A tryptophan on one of the target's helices, with an asparagine beside it and arginines close by, is the landmark of this binding site. The target is a DUF86 domain-containing protein from Chromobacterium, possibly just one domain of it, and the binder is a nanobody. All structures and binding effects described here come from computation, with nothing measured.

Target sequence: MPTPAERCQHMLDALQSVLQYTQGANLASYLANGMLQDSCCYQFVILGEAAKDLARLAAPQISQYAPGLVQQLSHANKLRCKLVHDYHQLDQRMIWNTIRGDAPALLQDLAQLRPYL

Starting nanobody: QVQLVESGGGLVQVGGSLRLSCVVSGSVLSNYAMGWYRQAPGKRREMVADIEGSGNTDYAGSVKGRFTISRDNAKKTSYLQMNNVKPEDTGVYYCRLYAWDSYWGQGTQVTVSS

This is the structural model for those sequences.
């Protein structure tokens, strides 16, 4: 079973991947690129699964060193649920804004938590 | 806990102008994006304009050059400036906030009269 540090690293890697994959893209190019969309969605599935486990395994450290992460981890897991269960209704405009707005903030907070795991 | 409140809707003559506002209340932990959508009777809700936290904008083709989205981060407010309005612009306009999920306002009616 992966450790809390390993789950945190899985999240960092997934976030870095979606930011790298969309480097140089804009909303229009993202919406026109099905392979890019699929690659980012796959990374969010990984992210959400790791977020669920990290929230359970590292609750004390999160509470002490990165309390804002609690809500972000919950959101990441809920997004995974949508991607797995409601894929016919995926809103790629929402996914894009998650990549460009929410992902950088989560990356910063995870990096802050990482040394204490 | 996050709430969106639209204002500025109403009746406007063809070729006229109207400005919609959307105020965000509550805590948002990210560099959120905002958008405006509209729904005419019997039609699907459609995107009108989006603005990212960075200021980058996107517009539906039907409104490009006529509508301008903007934001005031200090007031947590998004604006939709509607110029040269057409009858096709009639509908309920909804503010949208992107913060891991989508949050929607209650809508404000815009009616373009000939």
């Amino acid at each position: 079973m992966p450790t809390p540090a390993e789950r945190c690293q899985h999240m960092l890697d997934a976030l870095q991947s979606v930011l790298q994959y969309t480097q140089g893209a804009n909303l229009a190019s993202y919406l026109a690129n099905g392979m890019l969309q699929d690659s980012c969605c796959y990374q969010f599935v990984i992210l959400g699964e790791a977020a669920k486990d990290l929230a359970r395994l590292a609750a004390p450290q999160i509470s002490q060193y990165a309390p804002g992460l609690v809500q972000q981890l919950s959101h990441a897991n809920k997004l995974r649920c949508k991607l797995v269960h409601d894929y016919h209704q995926l809103d790629q405009r929402m996914i894009w804004n998650t990549i460009r707005g929410d992902a950088p903030a989560l990356l910063q907070d995870l990096a802050q938590l990482r040394p204490y795991l | 806990q996050v709430q969106l409140v639209e204002s500025g809707g109403g009746l406007v003559q063809v070729g006229g102008s109207l400005r919609l506002s959307c105020v965000v209340s509550g805590s948002v932990l990210s560099n959120y994006a905002m958008g405006w959508y509209r729904q005419a009777p019997g039609k699907r809700r459609e995107m009108v304009a989006d603005i990212e936290g960075s200021g980058n904008t996107d517009y539906a083709g039907s409104v490009k050059g006529r509508f301008t989205i903007s934001r005031d981060n200090a007031k947590k407010t998004s604006y939709l400036q509607m110029n040269n309005v057409k009858p096709e612009d009639t509908g309920v306009y909804y503010c949208r906030l992107y913060a891991w999920d989508s949050y929607w306002g209650q809508g404000t009616q815009v009616t373009v009269s000939s």

Numbering runs sequentially along each chain, without an antibody scheme. The landmark, target Trp96, hydrogen-bonds to Glu52 in the binder's CDR2. From CDR3, binder Trp100 nestles among target Leu47, His75, Ala76, Leu79, Thr98, Asp102 and Leu106. Edits always refer to the binder, and each candidate is built on and compared with the current lead, initially the starting design.

The first candidate is S30I/D50N. Binder Ser30, in CDR1, hydrogen-bonds to target Asp102, and binder Asp50, in CDR2, forms a salt bridge with target Arg93. The modelled interface deteriorates. Ile30 finds no stable partner, and Asn50 only grazes target Arg93 and Asn97. Giving up both polar interactions probably explains the loss, and the starting design stays.

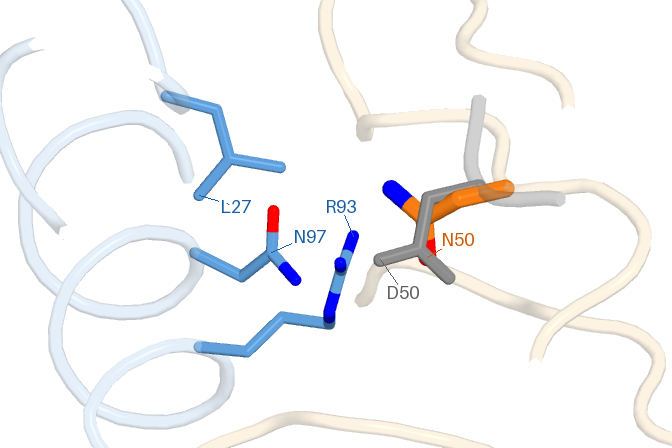
D50N near target Leu27, Arg93 and Asn97, with the old side chain gray, the new one orange and target residues blue. Throughout, dashed lines are the polar contacts of just the one model drawn; the text counts only contacts that most of the models share.

In D58F/A99Q, the CDR2 residue Asp58 lies against target Leu27 and pairs with target Arg93, while Ala99 in CDR3 brushes target Asp102. The modelled interaction gets stronger, making this the current lead. Phe58 gives up the salt bridge but rests on Leu27, plausibly a better neighbour for a ring than for a carboxylate. Gln99 makes little contact, while binder Glu52 gains a salt bridge with target Arg100. Either edit could be responsible.

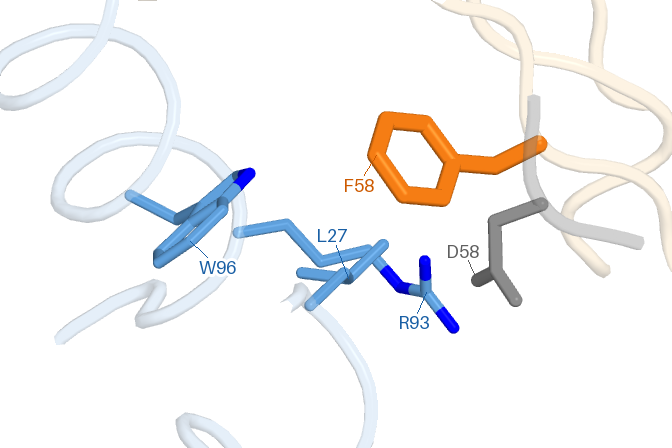
D58F with target Leu27, Arg93 and Trp96.

N56Q/S102R changes two peripheral residues: Asn56 in CDR2 skims target Arg100, and Ser102 in CDR3 skims target Asp91 and Met94. Here the modelled interface deteriorates sharply. Gln56 has no steady contact. Arg102 hydrogen-bonds to target His75 but brings its positive charge near target Lys78, and binder Trp100 loses touch with target Leu47. The long side chain may be unsettling the loop.

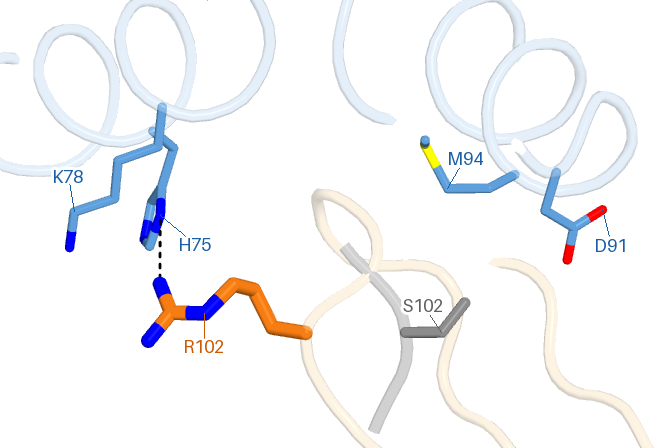
S102R with target His75, Lys78, Asp91 and Met94.

Next comes D50E/R96E. In the current lead, binder Asp50 only lightly touches target Leu27, Arg93 and Asn97, while Arg96 in CDR3 forms a salt bridge with target Asp91. The result is a much weaker modelled interaction. Glu50 does reach a hydrogen bond with Asn97, but Glu96 puts a negative charge next to Asp91. Turning attraction into repulsion is the likely cost.

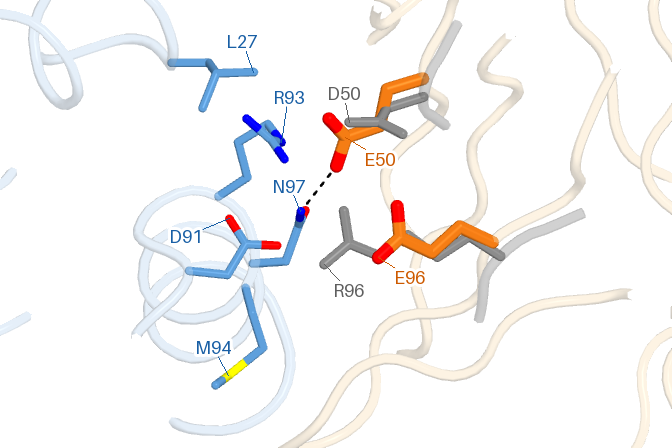
D50E and R96E with target Leu27, Asp91, Arg93, Met94 and Asn97.

S30I/D50N now returns, on the background containing Phe58 and Gln99. Binder Ser30 here just reaches target Ala105, and binder Asp50 has only its faint contacts with target Leu27, Arg93 and Asn97. The modelled interface improves, and both edits are carried forward. Ile30 remains marginal, but Asn50 sits against Leu27 and hydrogen-bonds to Asn97. Binder Met47, in the framework, also meets Leu27, although the Glu52 salt bridge to target Arg100 goes. The same edits probably fare differently because the interactions they once removed are already absent. An edit's value depends on its background.

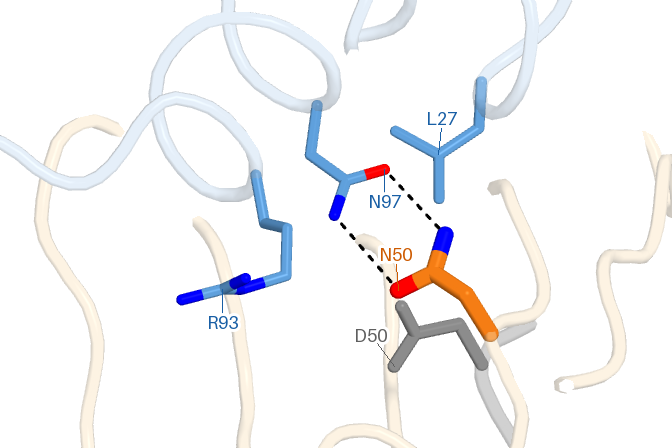
D50N with target Leu27, Arg93 and Asn97.

N50D/D101E restores the aspartate where binder Asn50 engages target Leu27 and Asn97, and lengthens Asp101, the CDR3 partner of target Lys82. The modelled interaction gets weaker. Asp50 slips back to glancing contacts, and Glu101 loses the salt bridge, merely brushing target His75 and Met94. Keeping the charge does not preserve the pairing, which suggests that length matters, though the reversion may share the blame.

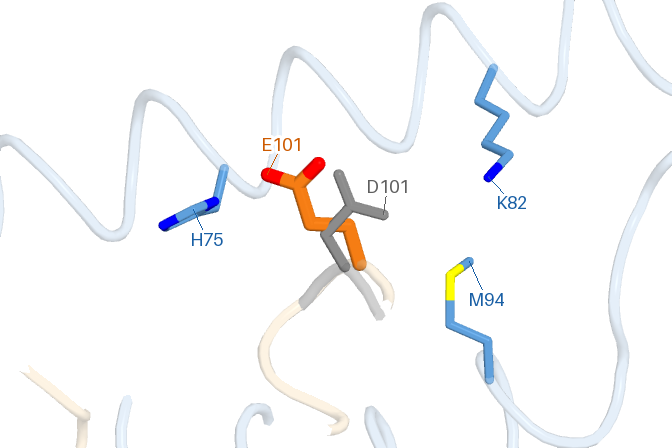
D101E with target His75, Lys82 and Met94.

I30F/R96Y puts aromatic rings in place of binder Ile30, at the fringe of target Ala105, and binder Arg96, paired with target Asp91. A large deterioration of the modelled interface follows. Neither ring settles against the target. Binder Tyr98 picks up a hydrogen bond to Asp91, apparently a poor substitute for the salt bridge.

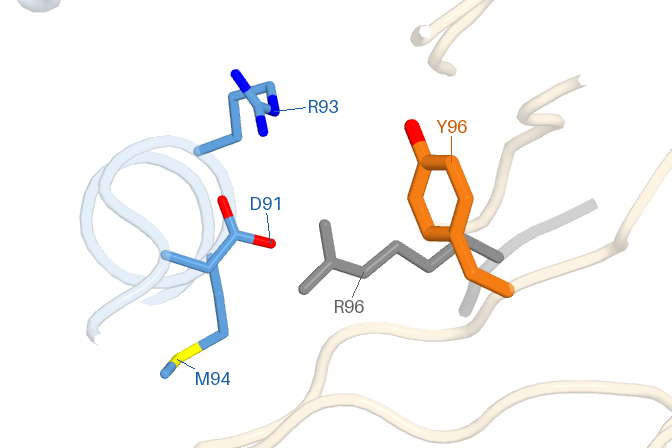
R96Y with target Asp91, Arg93 and Met94.

With I30V/S102R, both original residues are marginal: binder Ile30 by target Ala105, and binder Ser102 by target Met94. The modelled interaction gets far weaker. Val30 has no lasting contact, while Arg102 forms a salt bridge with target Asp91. These contacts do not explain the loss, and they show that an added ion pair is no guarantee of progress.

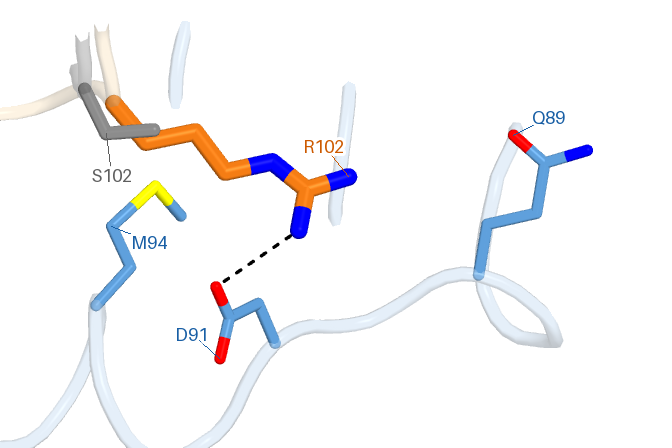
S102R with target Gln89, Asp91 and Met94.

R96P/W100F replaces binder Arg96, the partner of target Asp91, and binder Trp100, whose helical pocket now also includes target Phe44. The modelled interface deteriorates severely. No reliable binding pose emerges, so new contacts cannot be read. Proline removes the charge and constrains the backbone, while phenylalanine would fill less of the pocket; either might be enough.

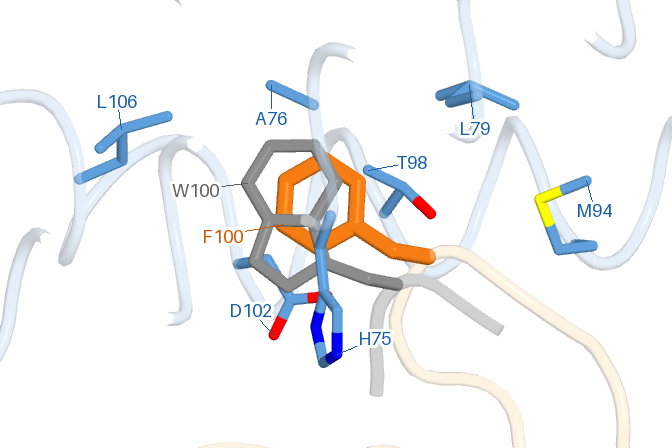
W100F with target His75, Ala76, Leu79, Met94, Thr98, Asp102 and Leu106.

L29G/Y98G removes two side chains. Leu29 in CDR1 lightly touches target Gln71 and Asp102, and Tyr98 in CDR3 lies on target Met94 and Asn97. The modelled interaction becomes much weaker, and the nanobody cannot be placed with confidence. Glycines offer little packing surface and may loosen both loops.

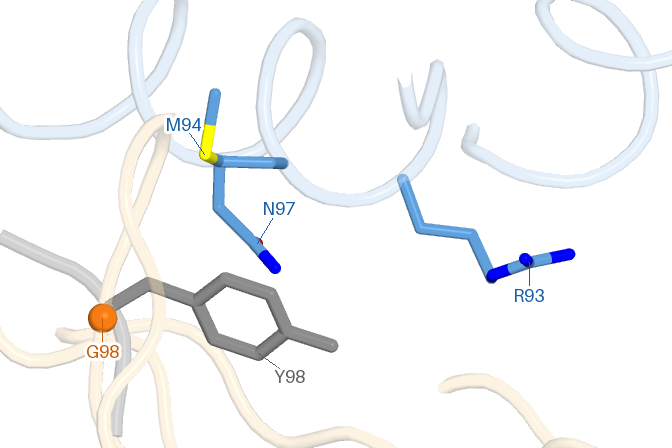
Y98G, laid onto the earlier design's pose, with target Arg93, Met94 and Asn97.

In R96P/Q99D, the residues replaced are binder Arg96, bridged to target Asp91, and binder Gln99, which grazes target Asp102. The modelled interface deteriorates heavily. Pro96 makes no steady contact, and Asp99 sits near the like charge of Asp102. Binder Asn50 also loses its hydrogen bond to target Asn97. Lost attraction and added repulsion probably compound each other.

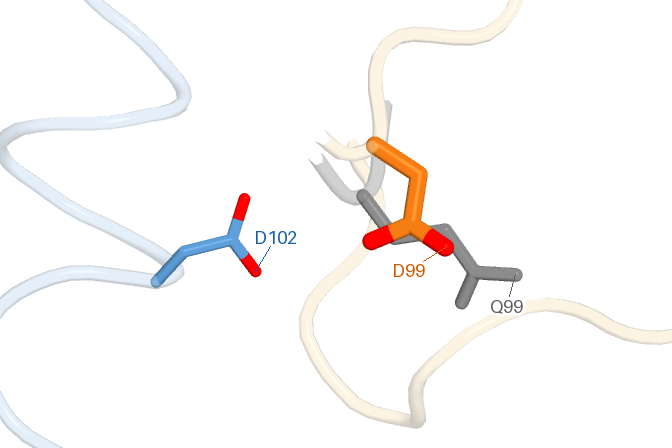
Q99D with target Asp102.

D101T/S102E alters neighbours in CDR3: Asp101, paired with target Lys82, and Ser102, just touching target Met94. This gives a far weaker modelled interaction. Thr101 only skims target His75 and Met94, and Glu102 approaches the negative target Asp91. Again a salt bridge disappears as like charges meet, a plausible reason for the decline.

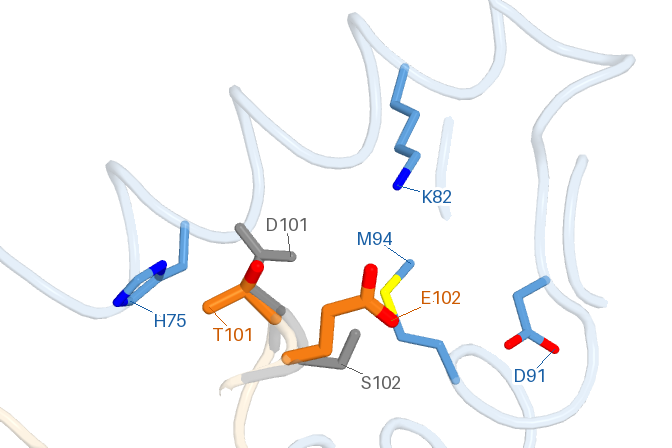
D101T and S102E with target His75, Lys82, Asp91 and Met94.

The candidate N50L/D101G edits binder Asn50, which contacts target Leu27 and Asn97, along with binder Asp101, the partner of target Lys82. The modelled interface deteriorates greatly. There is no trustworthy pose to inspect, but a leucine side chain cannot hydrogen-bond to Asn97, and glycine has no charge to offer Lys82.

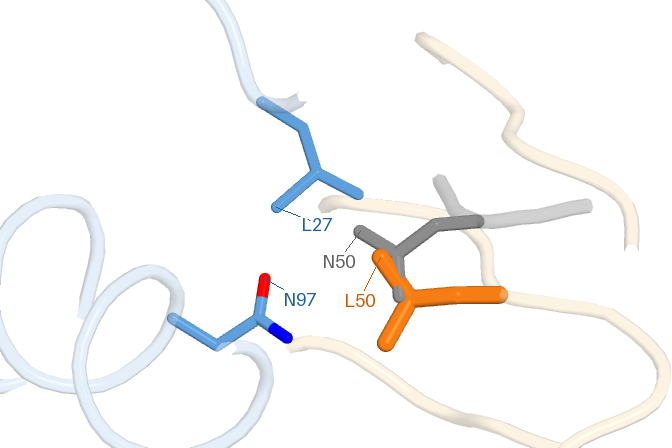
N50L with target Leu27 and Asn97.

N50Y/D101N tests the same binder positions, again starting from their contacts with target Leu27, Asn97 and Lys82. The modelled interaction gets much weaker, leaving the pose uncertain. Tyrosine may be too bulky at position 50, and Asn101 keeps roughly the shape of aspartate without its charge. The two effects cannot be separated.

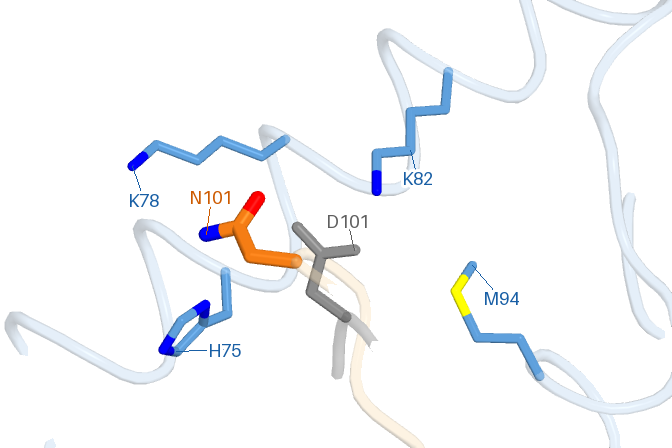
D101N, laid onto the earlier design's pose, with target His75, Lys78, Lys82 and Met94.

L29I/E52L swaps binder Leu29, loosely beside target Gln71 and Asp102, and binder Glu52, which hydrogen-bonds to target Trp96 and lies against target Arg100. The modelled interface deteriorates drastically, and no dependable pose remains. Leucine cannot accept a hydrogen bond from the tryptophan's ring nitrogen, making E52L the likelier culprit, though the altered branching at position 29 could contribute.

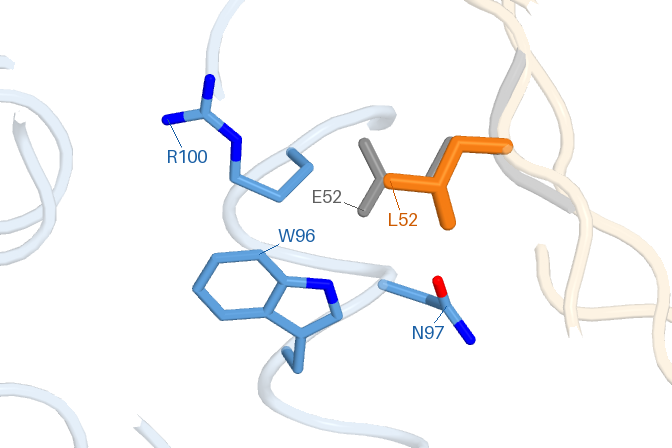
E52L, laid onto the earlier design's pose, with target Trp96, Asn97 and Arg100.

M34F/Y98D combines an edit at Met34, a CDR1 residue with no steady target contact, with one at binder Tyr98, resting on target Met94 and Asn97. The modelled interface improves, and this becomes the current lead. Asp98 keeps both contacts and adds a hydrogen bond to Asn97, so a ring is apparently unnecessary here. Phe34 stays off the target but might reshape CDR1: binder Ser27 now hydrogen-bonds to target Gln71, and binder Leu29 settles on target Gln71 and His75. Some backbone hydrogen bonds to target Gly101 and Asp102 are lost. Neither edit can take sole credit.

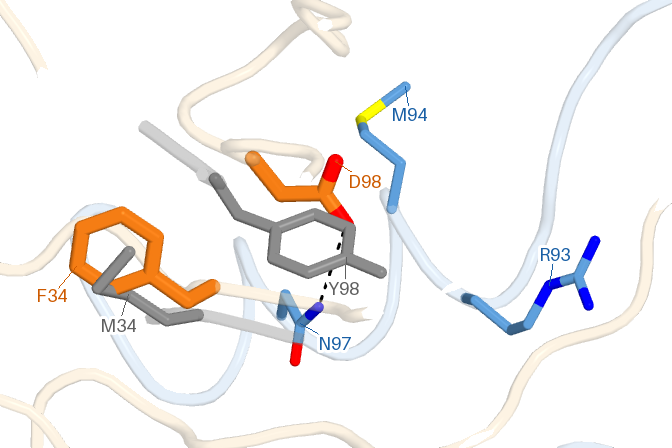
Y98D and M34F with target Arg93, Met94 and Asn97.

S27A/S102G trims binder Ser27, hydrogen-bonded to target Gln71, and binder Ser102, which faintly touches target Met94. A far weaker modelled interaction results, with no convincing pose. Alanine lacks the hydroxyl that Gln71 engages, and glycine may make CDR3 too flexible. The current lead stands.

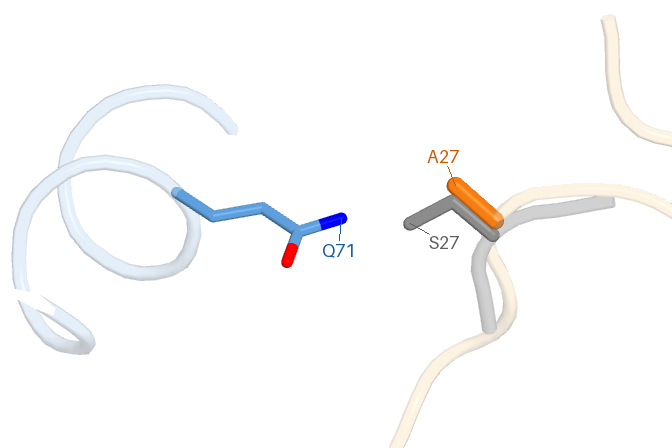
S27A, laid onto the earlier design's pose, with target Gln71.

The best design overall carries S30I/M34F/D50N/D58F/Y98D/A99Q. Its modelled interaction is far stronger than that of the start, and its interface is predicted with confidence.

Final nanobody: QVQLVESGGGLVQVGGSLRLSCVVSGSVLINYAFGWYRQAPGKRREMVANIEGSGNTFYAGSVKGRFTISRDNAKKTSYLQMNNVKPEDTGVYYCRLDQWDSYWGQGTQVTVSS

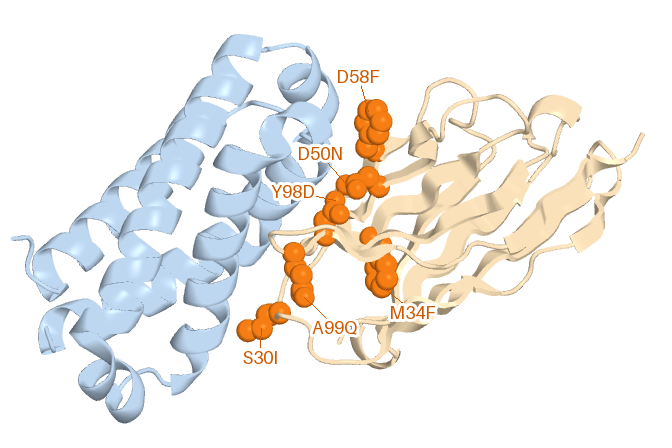
The whole final complex, with the target pale blue, the binder pale orange and side chains that differ from the start as orange spheres.

What the predictions favor on this target is a large aromatic anchor surrounded by well-matched polar groups, with the caution that every edit was tested in a pair. Binder Trp100 fills the pocket formed by target residues including Phe44, Leu47, Leu79 and Leu106. Binder Arg96 supplies a positive charge for target Asp91, and binder Asp101 a short acidic side chain for target Lys82; every candidate that changes either fares worse. Target Asn97 suits compact hydrogen-bonding partners, binder Asn50 and Asp98, while target Trp96 takes an acceptor, binder Glu52. Nonpolar binder Phe58 and Met47 cover target Leu27, and binder Ser27 and Leu29 offer a hydroxyl and a hydrophobic surface to target Gln71.

The predictions argue against acids at binder positions 96, 99 or 102, which face target Asp91 or Asp102, and against shrinking the anchor or putting glycine or proline into the contact loops. They also favor keeping serine at binder position 102, despite how little it touches the target.